The target was a bacterial addiction module antidote protein: MGNYRELVTEKMKDPGEAAEYLRRSLDEYFRDGNTEAFLMALRTVAEARGGITKLSKHTELNRQTLYRTLSKKGNPKINTLRSILHSLGFRLSIESASDPRRSGHFEETAAHGERSGIDAIQ

The starting binder was a nanobody, numbered sequentially along its chain: QVQLVESGGGLVQAGGSLRLSCAASGFTLRGHDTAWFRRAPGKEREFVAAIFWVGGYPFYTDSVKGRFTISRDHAKNTVSLQMNSLRPEDTAVYYCATFNFSLNIEYWGQGTRVTVSA

A model of the two together, with the target as the first chain:
């Protein structure tokens, strides 16, 4: 059977894969407000990249608090989210929803990512 | 009754295409990662592709990257696997499976047979 958890863990060890997963998850969160889904994505990445123990050490939050914060019922404050992301090697950035284009980054092209290629033709 | 049902298998010539579908009944695929596995005759079941329900993030085993595309449709409660540029070594029974938030298997389908002839 292979261990699906191991497959996910191996995939998320790559920082580029983890960043893209978190970016997609955050895009989805901004669309639907589903905090639970985003926190589960964050927990998945945290578990793959050193685990809750490493995160606890770097954020100065105990493990029990981190498990609750990253659970379905978690609602971390912005400072907590910043600390967690920085500990995992990531940072937040802001871009315009109508941004192109171009001189800028091209993550906004990923705004169609949920409709990615297969679906969304209008 | 809760189940996953695969469809879309069949016989196709090498270079051809097939689209597999995995439909859930009795539960919603929302909240579940969905994956395709396959078992060729005499071999163990192997991972092919998965899509996380969060973000719709897809990933693939190396041998199918660029040829297969996994996608989901929340309205139809289905996950699909578009298989292009098929090769004889893709011949297998393809199984759909779902996983809960704890990444434990929850349900398996019965499988759909894909045969790719030279």
């Amino acid at each position: 059977m292979g261990n699906y958890r191991e497959l996910v863990t191996e995939k998320m060890k790559d920082p580029g894969e983890a960043a893209e997963y978190l970016r997609r998850s955050l895009d989805e969160y901004f669309r639907d407000g589903n905090t639970e889904a985003f926190l589960m994505a964050l927990r998945t990445v945290a578990e793959a990249r050193g685990g809750i123990t490493k995160l606890s050490k770097h954020t100065e939050l105990n493990r029990q608090t981190l498990y609750r914060t990253l659970s379905k019922k978690g609602n971390p404050k912005i400072n907590t989210l910043r600390s967690i992301l920085h500990s995992l090697g990531f940072r937040l950035s802001i871009e315009s929803a109508s941004d192109p284009r171009r001189s800028g980054h091209f993550e906004e092209t990923a705004a169609h990512g949920e409709r990615s290629g297969i679906d969304a033709i209008q | 009754q809760v189940q996953l049902v695969e469809s879309g298998g069949g016989l196709v010539q090498a270079g051809g295409s097939l689209r597999l579908s995995c439909a859930a009944s009795g539960f919603t695929l929302r909240g579940h990662d969905t994956a395709w596995f396959r078992r060729a005759p005499g071999k163990e079941r192997e991972f092919v592709a998965a899509i996380f329900w969060v973000g719709g993030y897809p990933f693939y085993t190396d041998s199918v990257k660029g040829r297969f595309t996994i996608s989901r449709d929340h309205a139809k409660n289905t996950v699909s696997l578009q298989m292009n540029s098929l090769r004889p070594e893709d011949t297998a029974v393809y199984y759909c499976a779902t996983f809960n938030f704890s990444l434990n298997i929850e349900y398996w389908g019965q499988g759909t047979r894909v045969t790719v002839s030279a």

All structures and binding effects described here were predicted by computation, not measured.

F52→L/F99→I was flagged as probably indistinguishable in predicted binding from the starting nanobody, which remained the template, the best design so far. In CDR2, leucine 52 kept the contact with target Y21 but gave up target V8, which binder F59 picked up. In CDR3, isoleucine 99 lay against target Y4, as phenylalanine had.

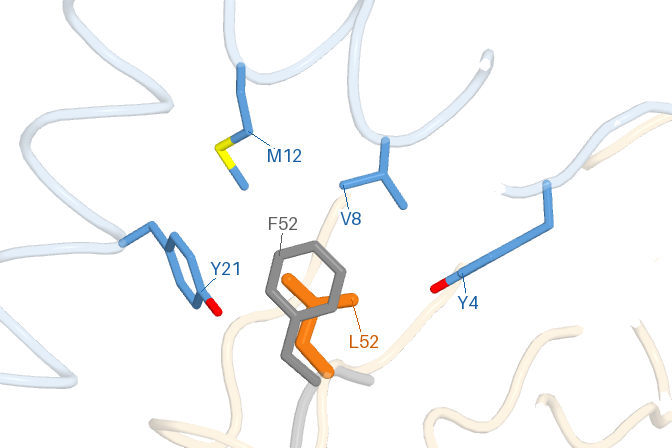
F52→L with target Y4, V8, M12 and Y21, showing the old side chain in gray, the new in orange and the target in blue. Only one of the repeated predictions is pictured each time, with dashes for its possible hydrogen bonds; the description keeps to bonds found in a majority of the models.

When W53→M/V54→L was tried, modelled binding dropped sharply. Both original CDR2 residues had rested on target A37, and the valine also on target S25. The variant could not be placed reliably. This helical surface may be sensitive to shape as well as hydrophobicity, though neither substitution was tested alone.

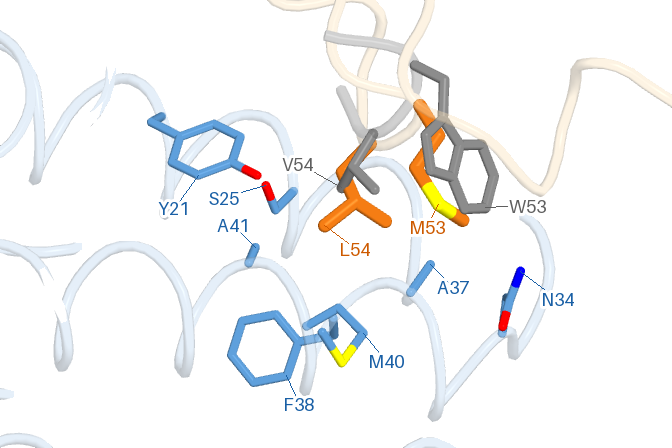
W53→M/V54→L with target Y21, S25, A37 and M40.

The Y57→S/F99→D design lost predicted affinity. Binder Y57 had hydrogen-bonded to target E17 and leaned on target E20, Y21 and R24, while binder F99 had covered target Y4. No dependable pose emerged, but trading two rings for small polar groups plausibly removed useful packing.

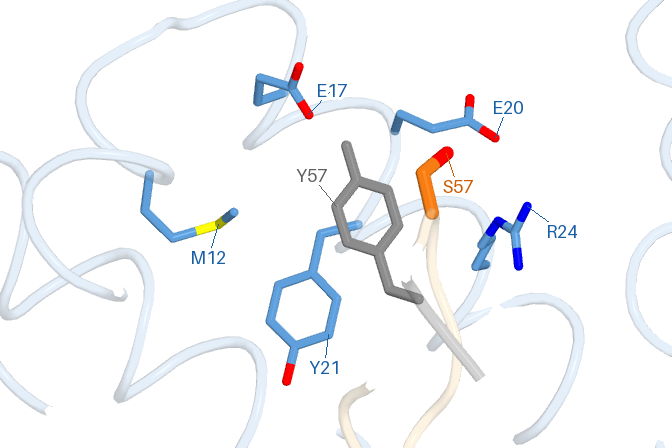
Y57→S, laid onto the template's pose, with target E17, E20, Y21 and R24.

With G55→A/S102→E, the binder was expected to bind more tightly, and this design became the template. Alanine 55 packed against target R24, replacing glycine's backbone hydrogen bonds to target R24 and E28. Binder G56 and R72 also lost their polar links to that pair. Glutamate 102 kept serine's backbone hydrogen bond to target R5 and added a salt bridge to target R43, which binder F101 now touched too. Either the added methyl group or the new charge could have driven the gain.

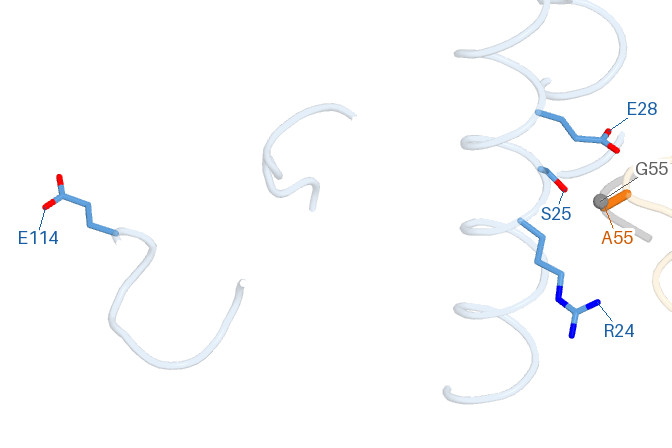
G55→A with target R24, S25 and E28.

The prediction flagged A55→S as probably far looser than the template. Alanine had sat against target R24, and serine left the binding pose uncertain. Since glycine and alanine both fitted here, the site may lack room or a partner for a hydroxyl.

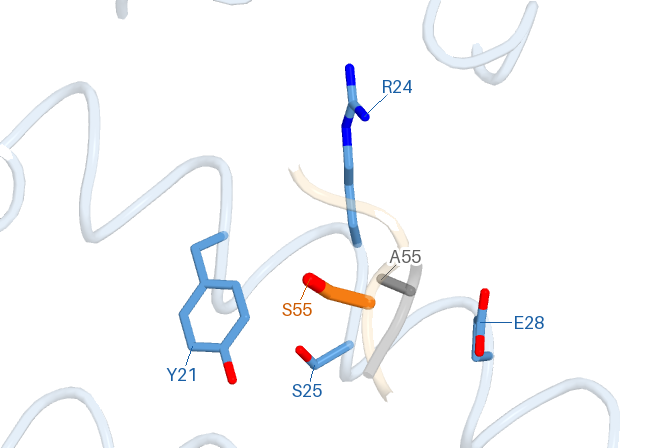
A55→S with target Y21, R24, S25 and E28.

D33→F/L103→Y was tried next, and computed binding fell. In CDR1, phenylalanine 33 touched target Y4, L7 and V8 but could not reproduce aspartate's hydrogen bond to Y4. Leucine 103 had nestled against target Y4, R5 and V8, whereas tyrosine only grazed target K72 in a shifted pose. Either ring may have been too bulky.

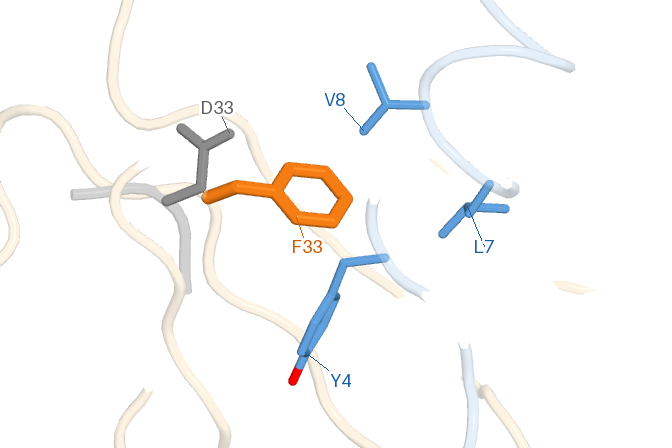
D33→F with target Y4, L7 and V8.

The Y57→S/F101→L design lost a great deal of predicted affinity. It removed the ring lying along target E20, Y21 and R24, together with the one resting on target M40 and R43. Without a trustworthy pose the cause stayed open, though both designs carrying serine 57 had fared poorly.

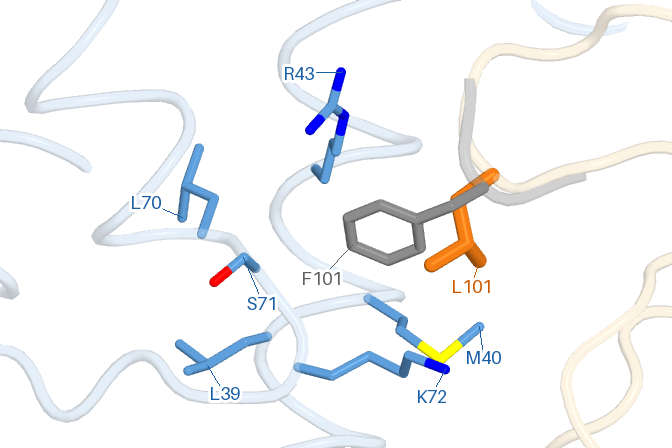
F101→L, laid onto the template's pose, with target M40, R43 and K72.

With Y57→F, the binder was expected to bind about as tightly as the template, which was retained. Phenylalanine lost the hydrogen bond to target E17 but preserved the packing against target E20, Y21 and R24. Removing only the hydroxyl separated tyrosine's two roles and suggested that the ring mattered more.

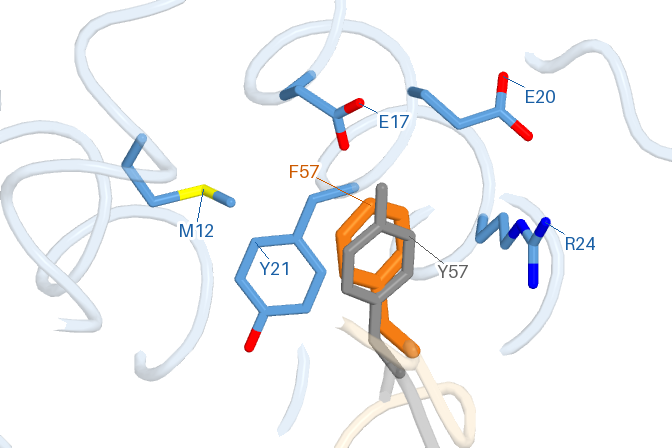
Y57→F with target E17, E20, Y21 and R24.

F99→W/F101→Q came out as probably level with the template in predicted binding and was not carried forward. Tryptophan 99 kept target Y4 and reached target R5, while binder L103 lost both and binder E102 lost its backbone bond to R5. Glutamine 101 exchanged packing against target M40 and R43 for a hydrogen bond to target E47. The gains and losses may have cancelled.

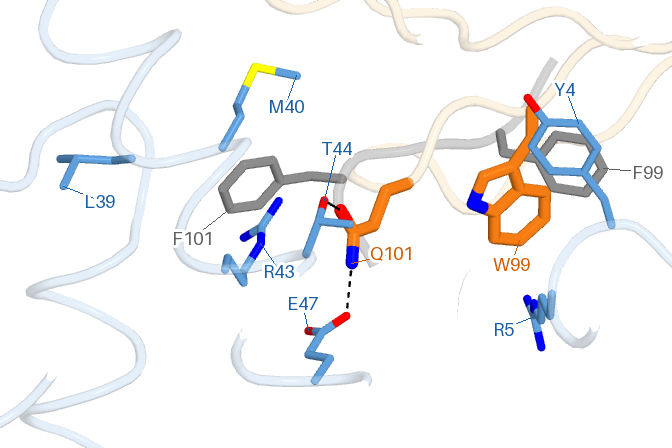
F99→W/F101→Q with target Y4, R5, M40, R43 and E47.

When F99→M was tried, modelled binding held steady, leaving the template unchanged. Flexible methionine took over the ring's contact with target Y4, joined by binder A50. Binder N104 lost a hydrogen bond to target R5, and binder E102 its salt bridge to target R43, suggesting that neither link was essential.

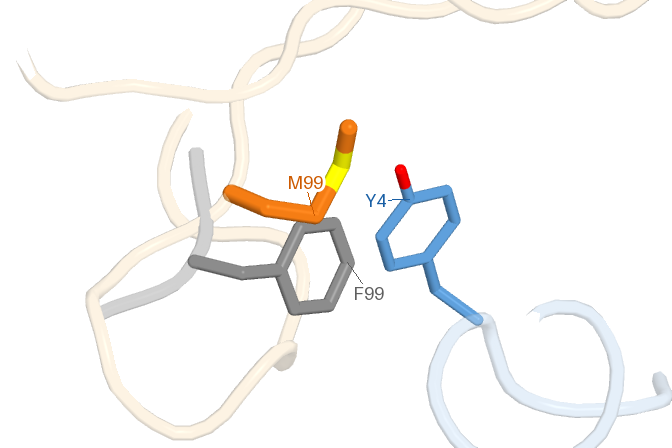
F99→M with target Y4.

The A50→I/E102→D design suffered a large loss of predicted affinity. Alanine 50 in CDR2 had just brushed target Y4, and isoleucine found no lasting contact. The shorter acid at 102 kept the backbone bond to target R5 but no longer bridged to target R43. Binder D33 and L103 also let go of target Y4, so added bulk at 50 may have disturbed that ring's seat.

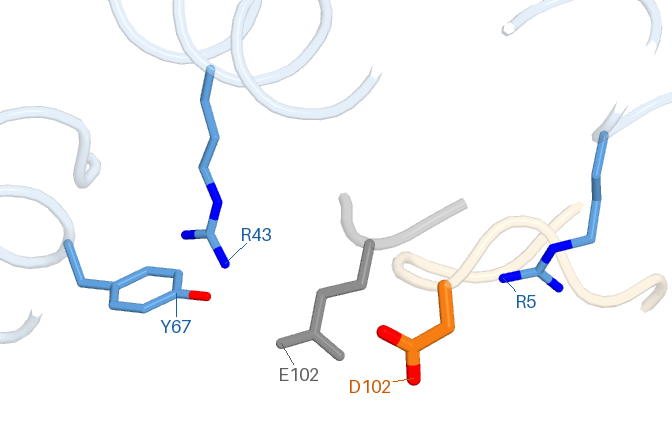
E102→D with target R5, R43 and Y67.

With L103→N, the binder was expected to bind less tightly. Leucine had covered target Y4, R5 and V8, while asparagine, similar in size but polar, only skimmed R5. Binder D33 lost its hold on target Y4, and binder E102 its backbone bond to target R5. This patch appeared to prefer an aliphatic partner.

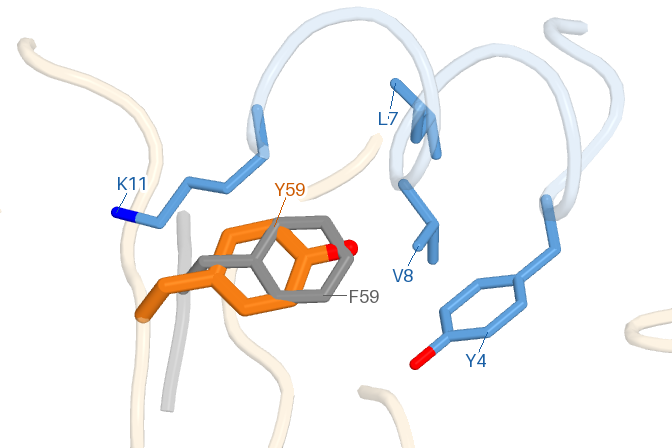
L103→N with target Y4, R5 and V8.

The prediction marked F59→Y/F99→V as probably much looser than the template. Tyrosine 59 in CDR2 still met target K11, and valine 99 still met target Y4, so their own contacts did not explain the drop. The effect may have been indirect, as binder D33 stopped packing against target Y4 and binder E102 lost its salt bridge.

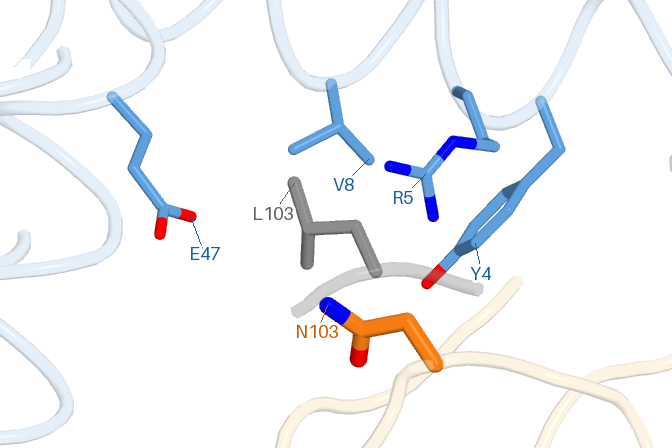
F59→Y with target Y4, L7, V8 and K11.

F99→L was tried alone, and computed binding fell steeply. Leucine still touched target Y4, but that tyrosine left binder D33 and met framework residues F37 and F47. The binder's E102 salt bridge also went, as it had harmlessly with methionine. Leucine's branched shape may have seated target Y4 differently from a flat ring or an unbranched chain.

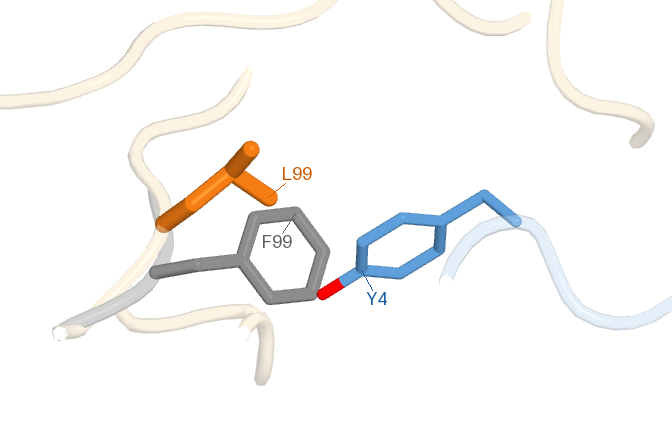
F99→L with target Y4.

The D33→F/E102→R design lost much of its predicted affinity. The pose shifted, and residue 33 left target Y4 for target Y21 and T44. With its charge reversed, residue 102 abandoned target R5 and R43 to pair with target E47 and hydrogen-bond to target Y67. These new contacts apparently could not make up for the old arrangement.

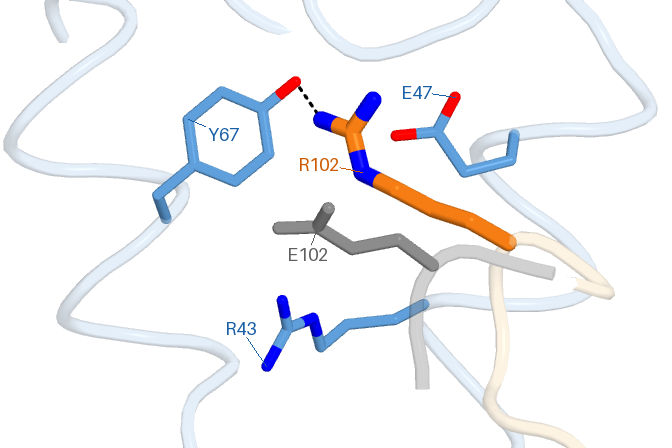
E102→R with target R43, E47 and Y67.

With F52→L alone, the binder was expected to bind more tightly, and this design became the template. Phenylalanine had touched target V8, M12 and Y21, while leucine kept only Y21. The pose shifted, bringing binder A35, V54 and Y57 onto target Y4, M40 and M12, respectively. Binder F101 left target M40 and R43, and binder E102 lost its backbone bond to target R5. The smaller side chain may have let its neighbours settle closer. Its earlier neutral result could have reflected the accompanying F99→I or the different template.

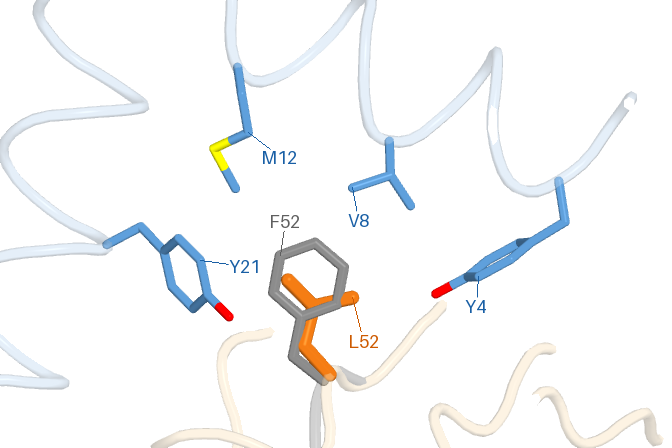
F52→L, with the old binder laid onto the new pose, beside target Y4, V8, M12 and Y21.

The best design overall, predicted to bind far more tightly than the start, carried F52→L/G55→A/S102→E: QVQLVESGGGLVQAGGSLRLSCAASGFTLRGHDTAWFRRAPGKEREFVAAILWVAGYPFYTDSVKGRFTISRDHAKNTVSLQMNSLRPEDTAVYYCATFNFELNIEYWGQGTRVTVSA

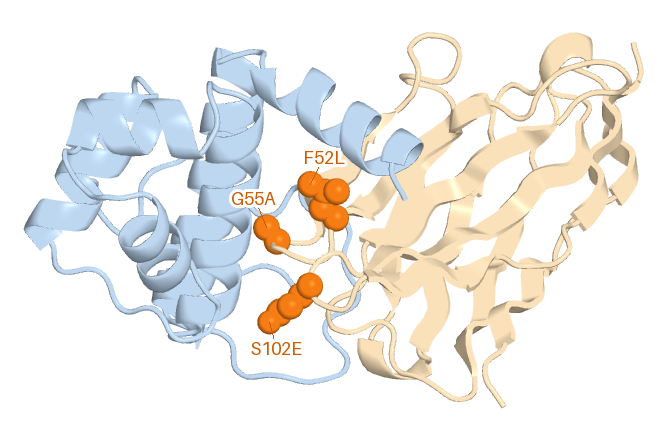
The whole final complex, with the target pale blue, the binder pale orange and side chains that differ from the start as orange spheres.

Taken together, the predictions favored a binder that held two helical patches. Against target E17 to E28 and nearby A37 and M40, they favored closely fitted hydrophobic residues in CDR2: leucine at 52, the original tryptophan and valine at 53 and 54, alanine at 55, and an aromatic ring at 57, with or without its hydroxyl. Around target Y4, they favored a hydrogen-bonding aspartate at binder position 33, phenylalanine or methionine at 99, and leucine at 103, although that residue's packing was absent from the final pose. Glutamate at binder position 102 was carried forward but never tested alone, and it ended near the like-charged target E36 without its salt bridge.

The clearest substitutions to avoid were serine at 55, leucine at 99 and asparagine at 103. Serine at 57 and phenylalanine at 33 were also disfavored, though only tested in pairs. Every design seen to loosen the contact between binder D33 and target Y4 was predicted to bind more weakly, whatever it gained elsewhere.